Q: The target is the growth inhibitor PemK from Micromonosporaceae, possibly just one domain of it: MIRGEVYEYTIGNLRARIVVVSANPYNPQRATFAVILGADVPTPKSPSLVPLAAGDPTRGTIDMTRLRPLTRENLGARIGRLTRTTLVAVDDALRTYLGL

The starting binder is a nanobody of 120 residues: QVQLQESGGGLVQAGGSLRLSCAASGSTSSILLMGWYRQAPGKEREFVAGILLRVMPLYADSVKGRFTISRDNDTVYLQMNSLKPEDTAVYYCAAKVPDPRRPGVLITYWGQGTQVTVSS

The predicted pose of the binder on its target:
Amino acid sequence: MIRGEVYEYTIGNLRARIVVVSANPYNPQRATFAVILGADVPTPKSPSLVPLAAGDPTRGTIDMTRLRPLTRENLGARIGRLTRTTLVAVDDALRTYLGL
Amino acid sequence: QVQLQESGGGLVQAGGSLRLSCAASGSTSSILLMGWYRQAPGKEREFVAGILLRVMPLYADSVKGRFTISRDNDTVYLQMNSLKPEDTAVYYCAAKVPDPRRPGVLITYWGQGTQVTVSS
């Protein structure tokens, strides 16, 4: 499990897609993720929202305000890994949201 | 509401160590990020170290390898080793909590600050 990897994930009874945002030394035991909003969800422009690009493994928008600890029992299939460009945008959005 | 009780600080020679602590009370289960910021005279307050979601340590580049943040229940500790004169600042404990009335907005609670002075 590496920073920027995208997985299917179960939240309650719903399937979601998530991206790992925690540093590699904490994976897999203490991983943290952000939720990916589906491509059909309206997303106004916001510094906490990172749209996925054509080179990324799935479509949608990463919502940096939806951070949760990862539970292994809820983890599904690995979909892929974000491009470097998208990872940079995730880092910037995380810093902005948290006020780092 | 979150109340922060911080302790530690003081005067130390370059190369020395100090340990700061901050105990949170009140509605602590909702804390997203808890940690430390610092402000030197004439400079803006800057992030030093914090713990995200009670599990993920985060550090400013300027302190990586020298400072260690840790948590025991609702108390966070900042172990500061290999201190430099540039670390001289007022250190503020901070707790960031999502605002339930404004999605995507964080409310920040601050301690009163503690002076750290590193002499040559």

Numbering is sequential along each chain, with no antibody scheme. How does the binder sit?

A: All structures and binding effects here are computed, not measured. Binder L32 in CDR1 and L106 in CDR3 lie against the target's helical Y97 and L98, and binder L52 and K96 also meet L98. From the framework, Y37 hydrogen-bonds to the backbone of target G99, and F47 rests on target L100. In CDR2, L53 covers target strand residues L67, R68 and P69, while V55, M56 and P57 touch target R30, S22 and Y26 respectively.

Q: How does a mutant with L53N and L106R stack up against the starting design?

A: Far behind in predicted binding, with no reliable placement on the target. Both changes put polar groups where leucines made nonpolar contacts, and their effects cannot be separated here.

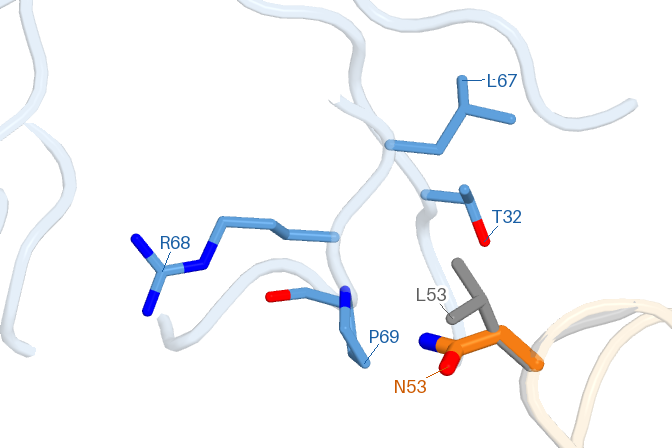
L53N overlaid on the parent's pose near target L67, R68 and P69, with the old side chain gray, the new orange and target residues blue. Only one of the repeated predictions is pictured each time, with dashes for its possible hydrogen bonds; only those that persist from model to model count as bonds in the text.

Q: Suppose only L106R is swapped in. Is that an upgrade?

A: No, a large predicted downgrade, again without a dependable pose. Target Y97 and L98 offer a greasy surface that probably accommodates leucine much better than a long, charged arginine.

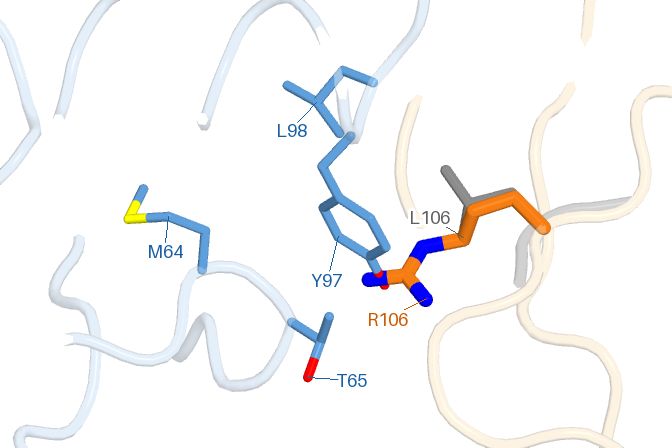
L106R overlaid on the parent's pose near target Y97 and L98.

Q: Could L52I with L53D weaken the interaction?

A: Yes, it likely weakens it greatly, and the binding geometry becomes uncertain. Isoleucine moves the branch point of the side chain facing target L98, and aspartate brings charge beside target L67 and P69. Either could be responsible.

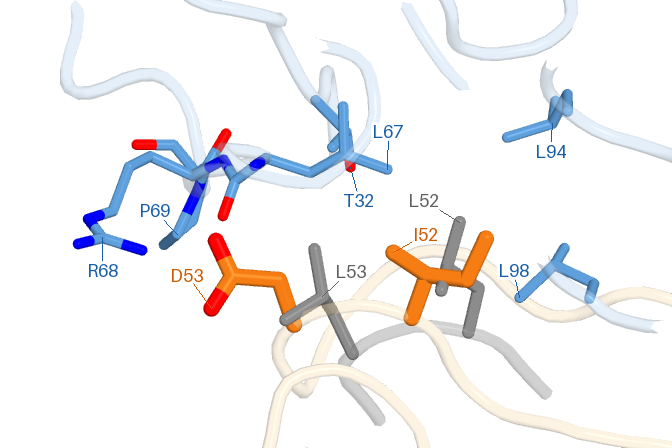
L52I and L53D with target L67, R68, P69 and L98.

Q: What do V55I and P103Y together do to complex formation?

A: It is predicted to be favoured, and this mutant becomes the parent. The longer I55 keeps target R30 and also reaches P69. In CDR3, proline had no lasting contact, whereas Y103 hydrogen-bonds to target D63 and leans on T65. Both add contact, so neither gets sole credit.

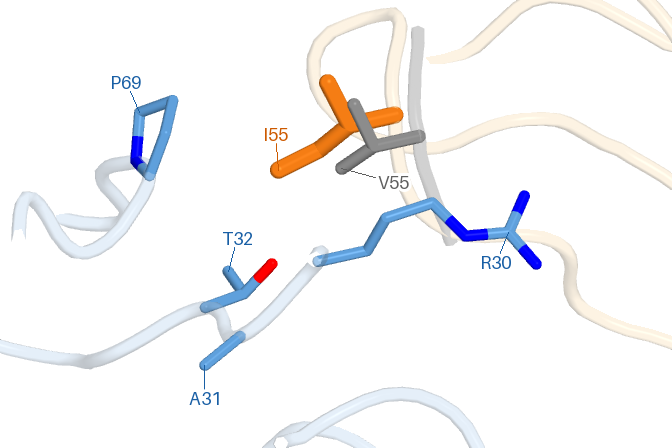
V55I with target R30 and P69.

Q: Should M56G with Y103N be avoided?

A: Yes, predicted binding drops steeply and no clear pose emerges. Glycine removes the side chain touching target S22 and makes the loop more flexible, while asparagine removes the ring beside target T65. The blame cannot be divided.

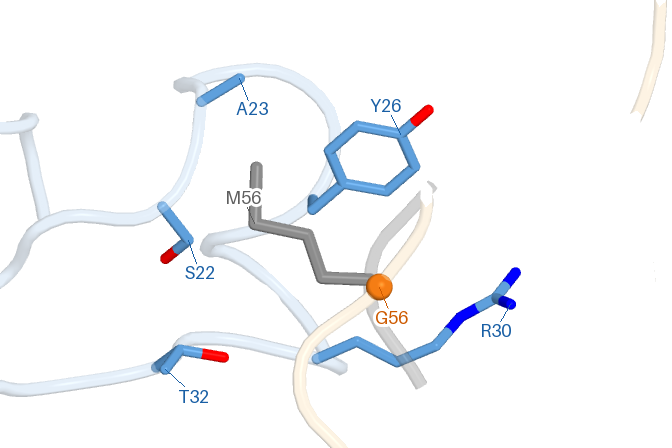
M56G with target S22, Y26 and R30.

Q: Is it correct that L53F with Y103E outperforms the parent?

A: No, it is predicted to underperform badly, with no trustworthy placement. Phenylalanine may be too bulky against the target's L67 to P69 stretch, and glutamate puts a negative charge near target D63. Both are plausible causes.

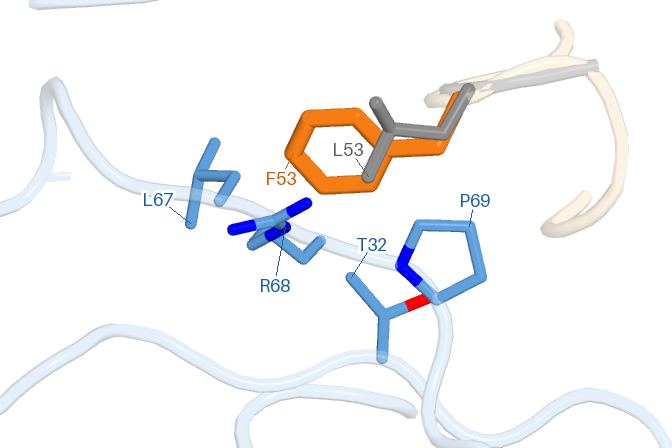
L53F overlaid on the parent's pose near target L67, R68 and P69.

Q: How does Y103W compare with the parent?

A: Roughly level in predicted binding, so the tyrosine stays. Tryptophan loses the hydrogen bond to target D63, keeps T65, and spreads onto S46 and L49. That particular hydrogen bond seems dispensable.

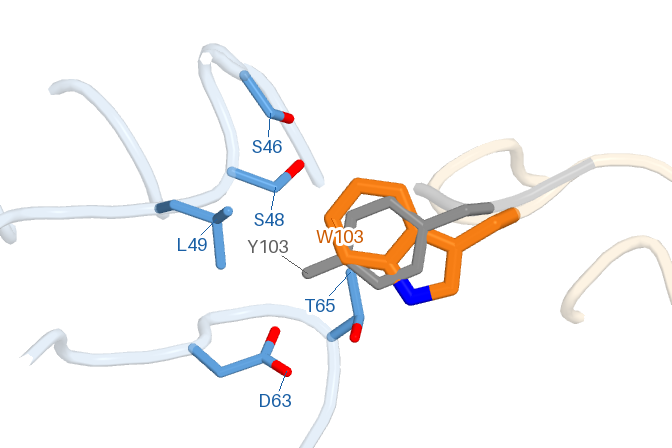
Y103W with target S46, L49, D63 and T65.

Q: Would swapping in M56Y be an upgrade?

A: No, it is a severe predicted downgrade, leaving the pose unresolved. Flexible methionine fits beside target S22, where a broad, rigid ring may lack room.

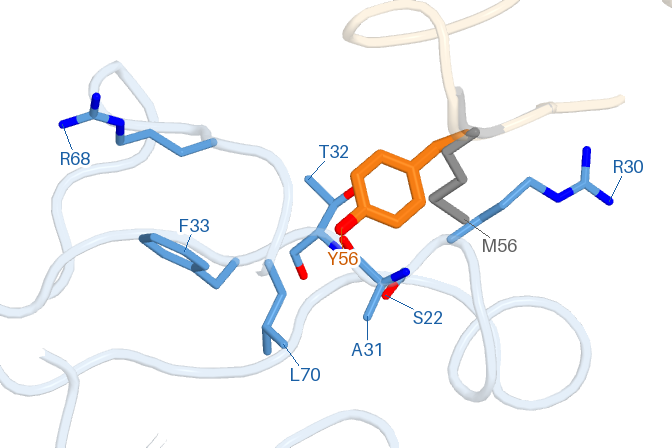
M56Y overlaid on the parent's pose near target S22, R30 and T32.

Q: Could Y103S weaken the interaction?

A: Unlikely; predicted binding stays similar, and the parent is kept. Serine gives up the contacts with target D63 and T65 and forms no stable replacement, so position 103 appears to contribute little. That hints that V55I mattered more in the earlier pair, though it has not been examined alone.

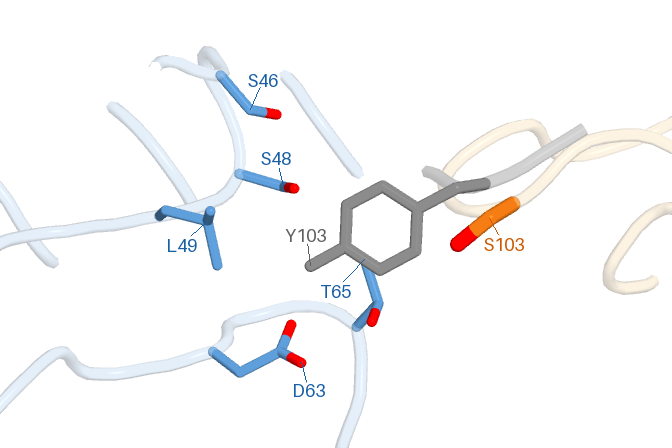
Y103S with target D63 and T65.

Q: What is the forecast for complex formation with T108V?

A: It is predicted to be favoured, and the change is carried forward. Neither residue at this CDR3 position holds a contact with the target. Elsewhere, binder K96 trades its nonpolar contact with target L98 for hydrogen bonds to the backbones of L98 and G99, and binder Y103 gains target S48. Valine favours extended backbones and may subtly reposition CDR3, but that is an inference.

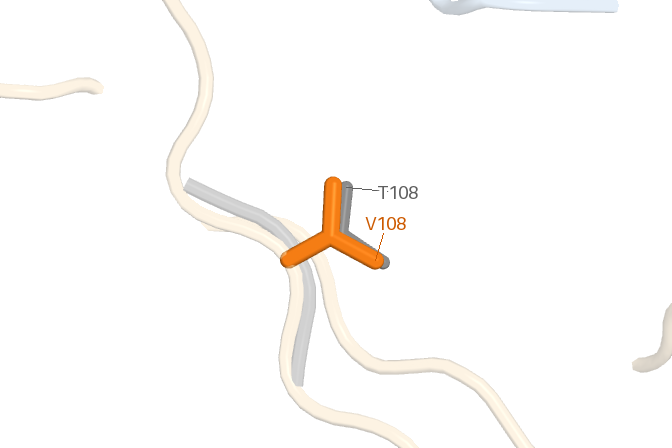
T108V, with no target residue close enough to draw.

Q: Should L53I be avoided?

A: Yes, predicted binding drops. Isoleucine keeps target R68 and P69 but exchanges L67 for T32, and binder M56 loses a contact it has in the parent with target Y26. The two side chains are equally large and greasy, so shape probably makes the difference.

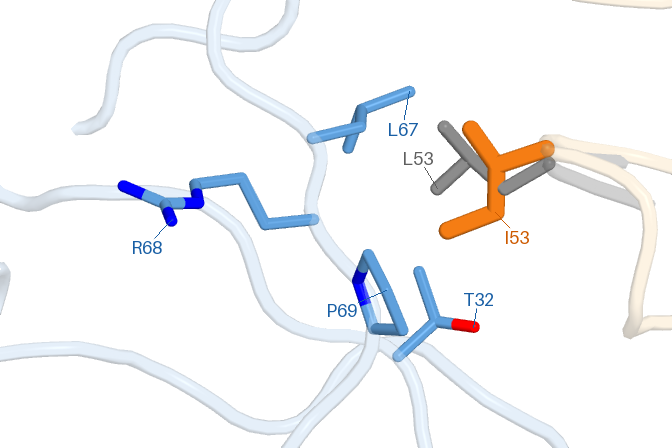
L53I with target T32, L67, R68 and P69.

Q: Is it fair to say R54K outperforms the parent?

A: No, predicted performance is on par, and arginine stays. Both side chains are positive, and neither engages the target consistently from this CDR2 position. Neighbouring binder L53 picks up target T32, without evident benefit.

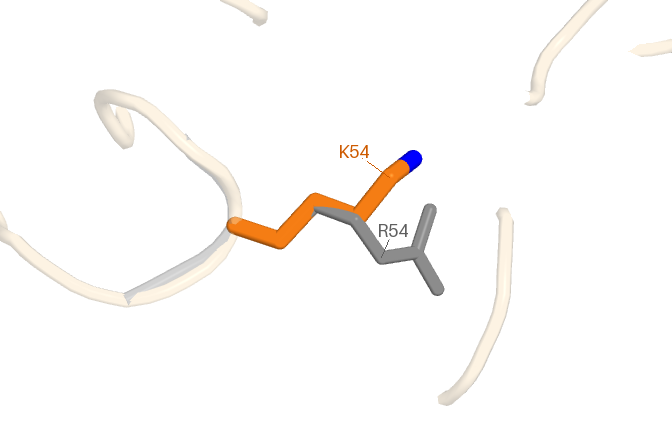
R54K, with no target residue near enough to show.

Q: How does the mutant with L52W and I55P stack up?

A: Far behind in the predictions, without a credible pose. Binder L52 sits against target L67 and L98 in the parent, where tryptophan may be too large. Proline constrains the CDR2 backbone and replaces the side chain reaching target R30 and P69. Either might disrupt the fit.

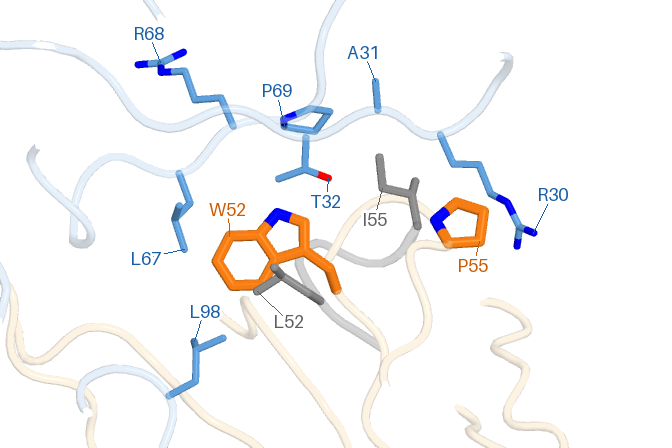
L52W and I55P overlaid on the parent's pose near target R30, L67, P69 and L98.

Q: Suppose L53N goes in by itself. Is that an upgrade?

A: No, a predicted downgrade. Asparagine hydrogen-bonds to the backbone of target L67 and still touches P69, but loses the close packing with L67 and R68. The new bond apparently does not repay the lost nonpolar contact.

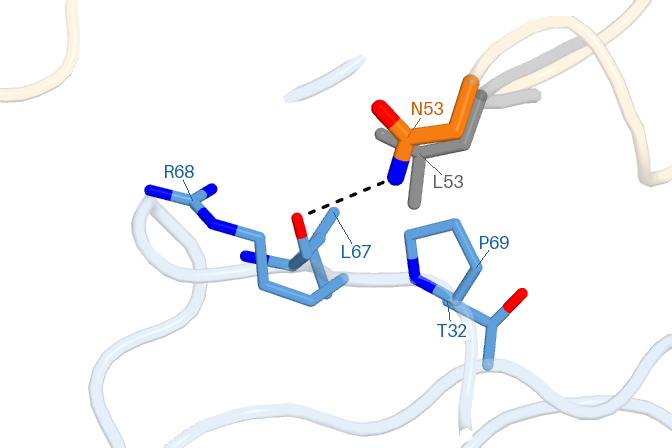
L53N with target L67, R68 and P69.

Q: Could L53W with P57Q weaken the interaction?

A: Yes, it is expected to weaken it sharply. Tryptophan touches target L67 and P69 and hydrogen-bonds to the L67 backbone, but loses R68. Glutamine abandons target Y26 and only grazes N24. Binder M56 also loses Y26, and binder Y103 loses target S48 and L49. The damage is widespread and cannot be pinned on one change.

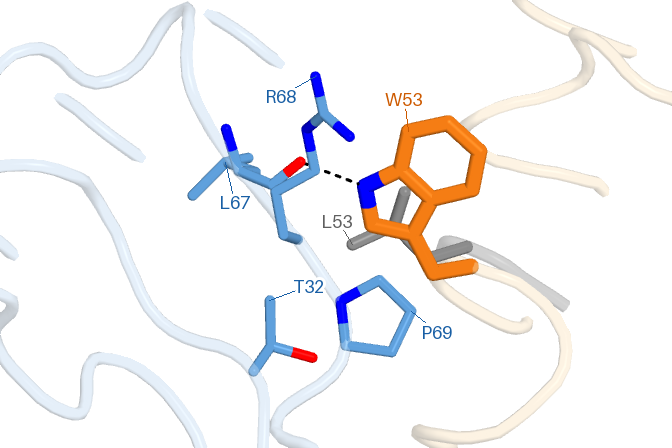
L53W with target L67, R68 and P69.

Q: How should L58Y affect complex formation?

A: It is predicted to be strongly disfavoured, with no settled pose. Binder L58 in CDR2 only brushes target L98 and L100, but light contact need not mean spare room. Tyrosine may crowd this nonpolar corner or bury its hydroxyl without a partner.

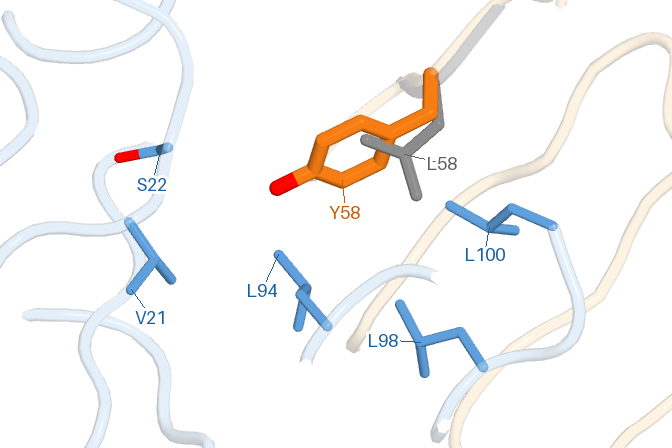
L58Y overlaid on the parent's pose near target L94, L98 and L100.

Q: Should M56L be avoided?

A: No, it boosts predicted binding and gives the new parent. Leucine touches target S22 and Y26 just as methionine does, so the contacts do not explain the gain. A less flexible side chain of similar size may cost less to fix in place.

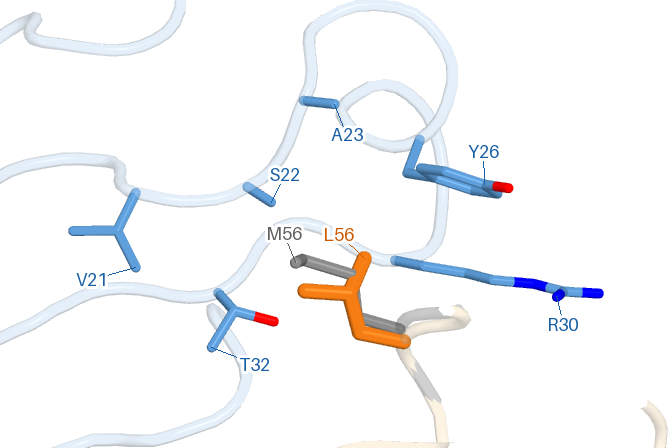
M56L with target S22 and Y26.

Q: Is it correct that L33Y with L58F outperforms the parent?

A: No, it is predicted to fall far short. Both leucines only skim target L98 and L100. The rings press on those residues more fully, and F58 adds target L94, but binder L32 loses target L98 and binder Y103 loses close packing with target S48 and D63. The added bulk may push other contacts apart.

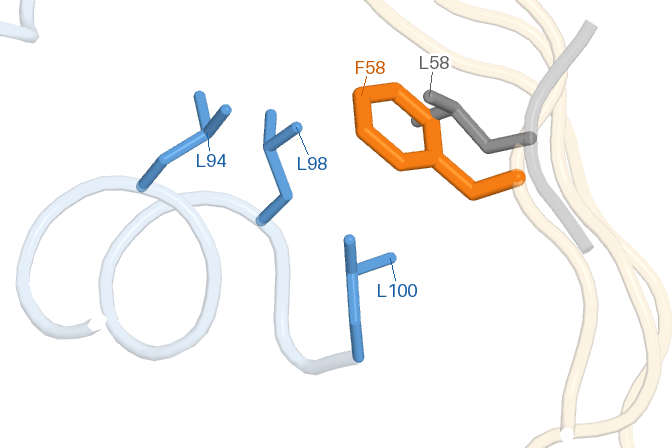
L58F with target L94, L98 and L100.

Q: How does L33Y alone compare with the parent?

A: Far behind in predicted binding, and its placement is uncertain. This CDR1 change is enough for a large loss, probably by crowding target L98 and L100. The effect of L58F alone remains unknown.

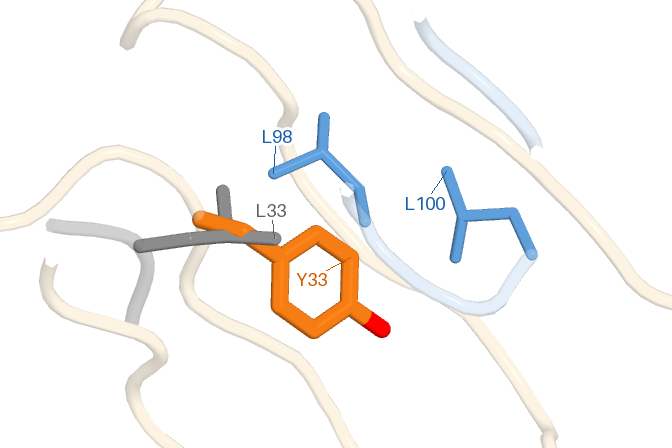
L33Y with target L98 and L100.

Q: Which design comes out best overall?

A: The one carrying V55I, M56L, P103Y and T108V. Its predicted binding is far better than the starting design's, and its interface is modelled with confidence. Its sequence is: QVQLQESGGGLVQAGGSLRLSCAASGSTSSILLMGWYRQAPGKEREFVAGILLRILPLYADSVKGRFTISRDNDTVYLQMNSLKPEDTAVYYCAAKVPDPRRYGVLIVYWGQGTQVTVSS

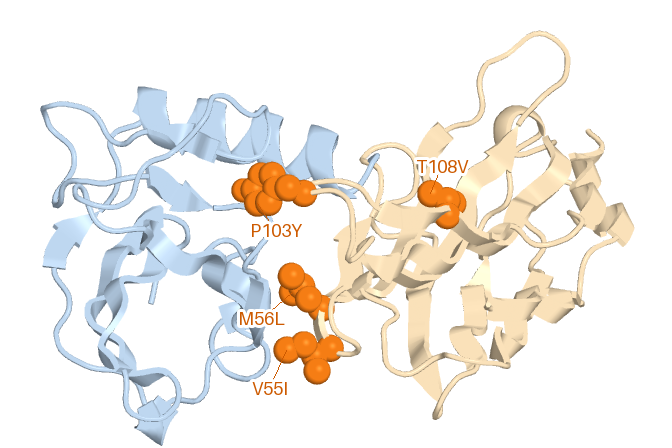
The final complex, with the target pale blue, the binder pale orange and the changed side chains as orange spheres.

Q: What does this target want from a binder?

A: The predictions favour medium-sized nonpolar side chains on the target's L67 to P69 strand and around Y97, L98 and L100. Binder L32, L52 and L106 cover L98, and F47 covers L100, while binder Y37 and K96 supply hydrogen bonds to the target backbone there. Leucine at binder 53 does better than isoleucine or asparagine. Binder I55, L56 and P57 extend the interface over target R30, S22 and Y26.

Valine at binder 108 seems to help indirectly. Binder 103 tolerates tyrosine, tryptophan or serine, and 54 accepts arginine or lysine. The predictions argue against arginine at binder 106 and tyrosine at 33, 56 or 58, and more broadly favour a close fit over extra bulk or an added hydrogen bond that costs nonpolar contact.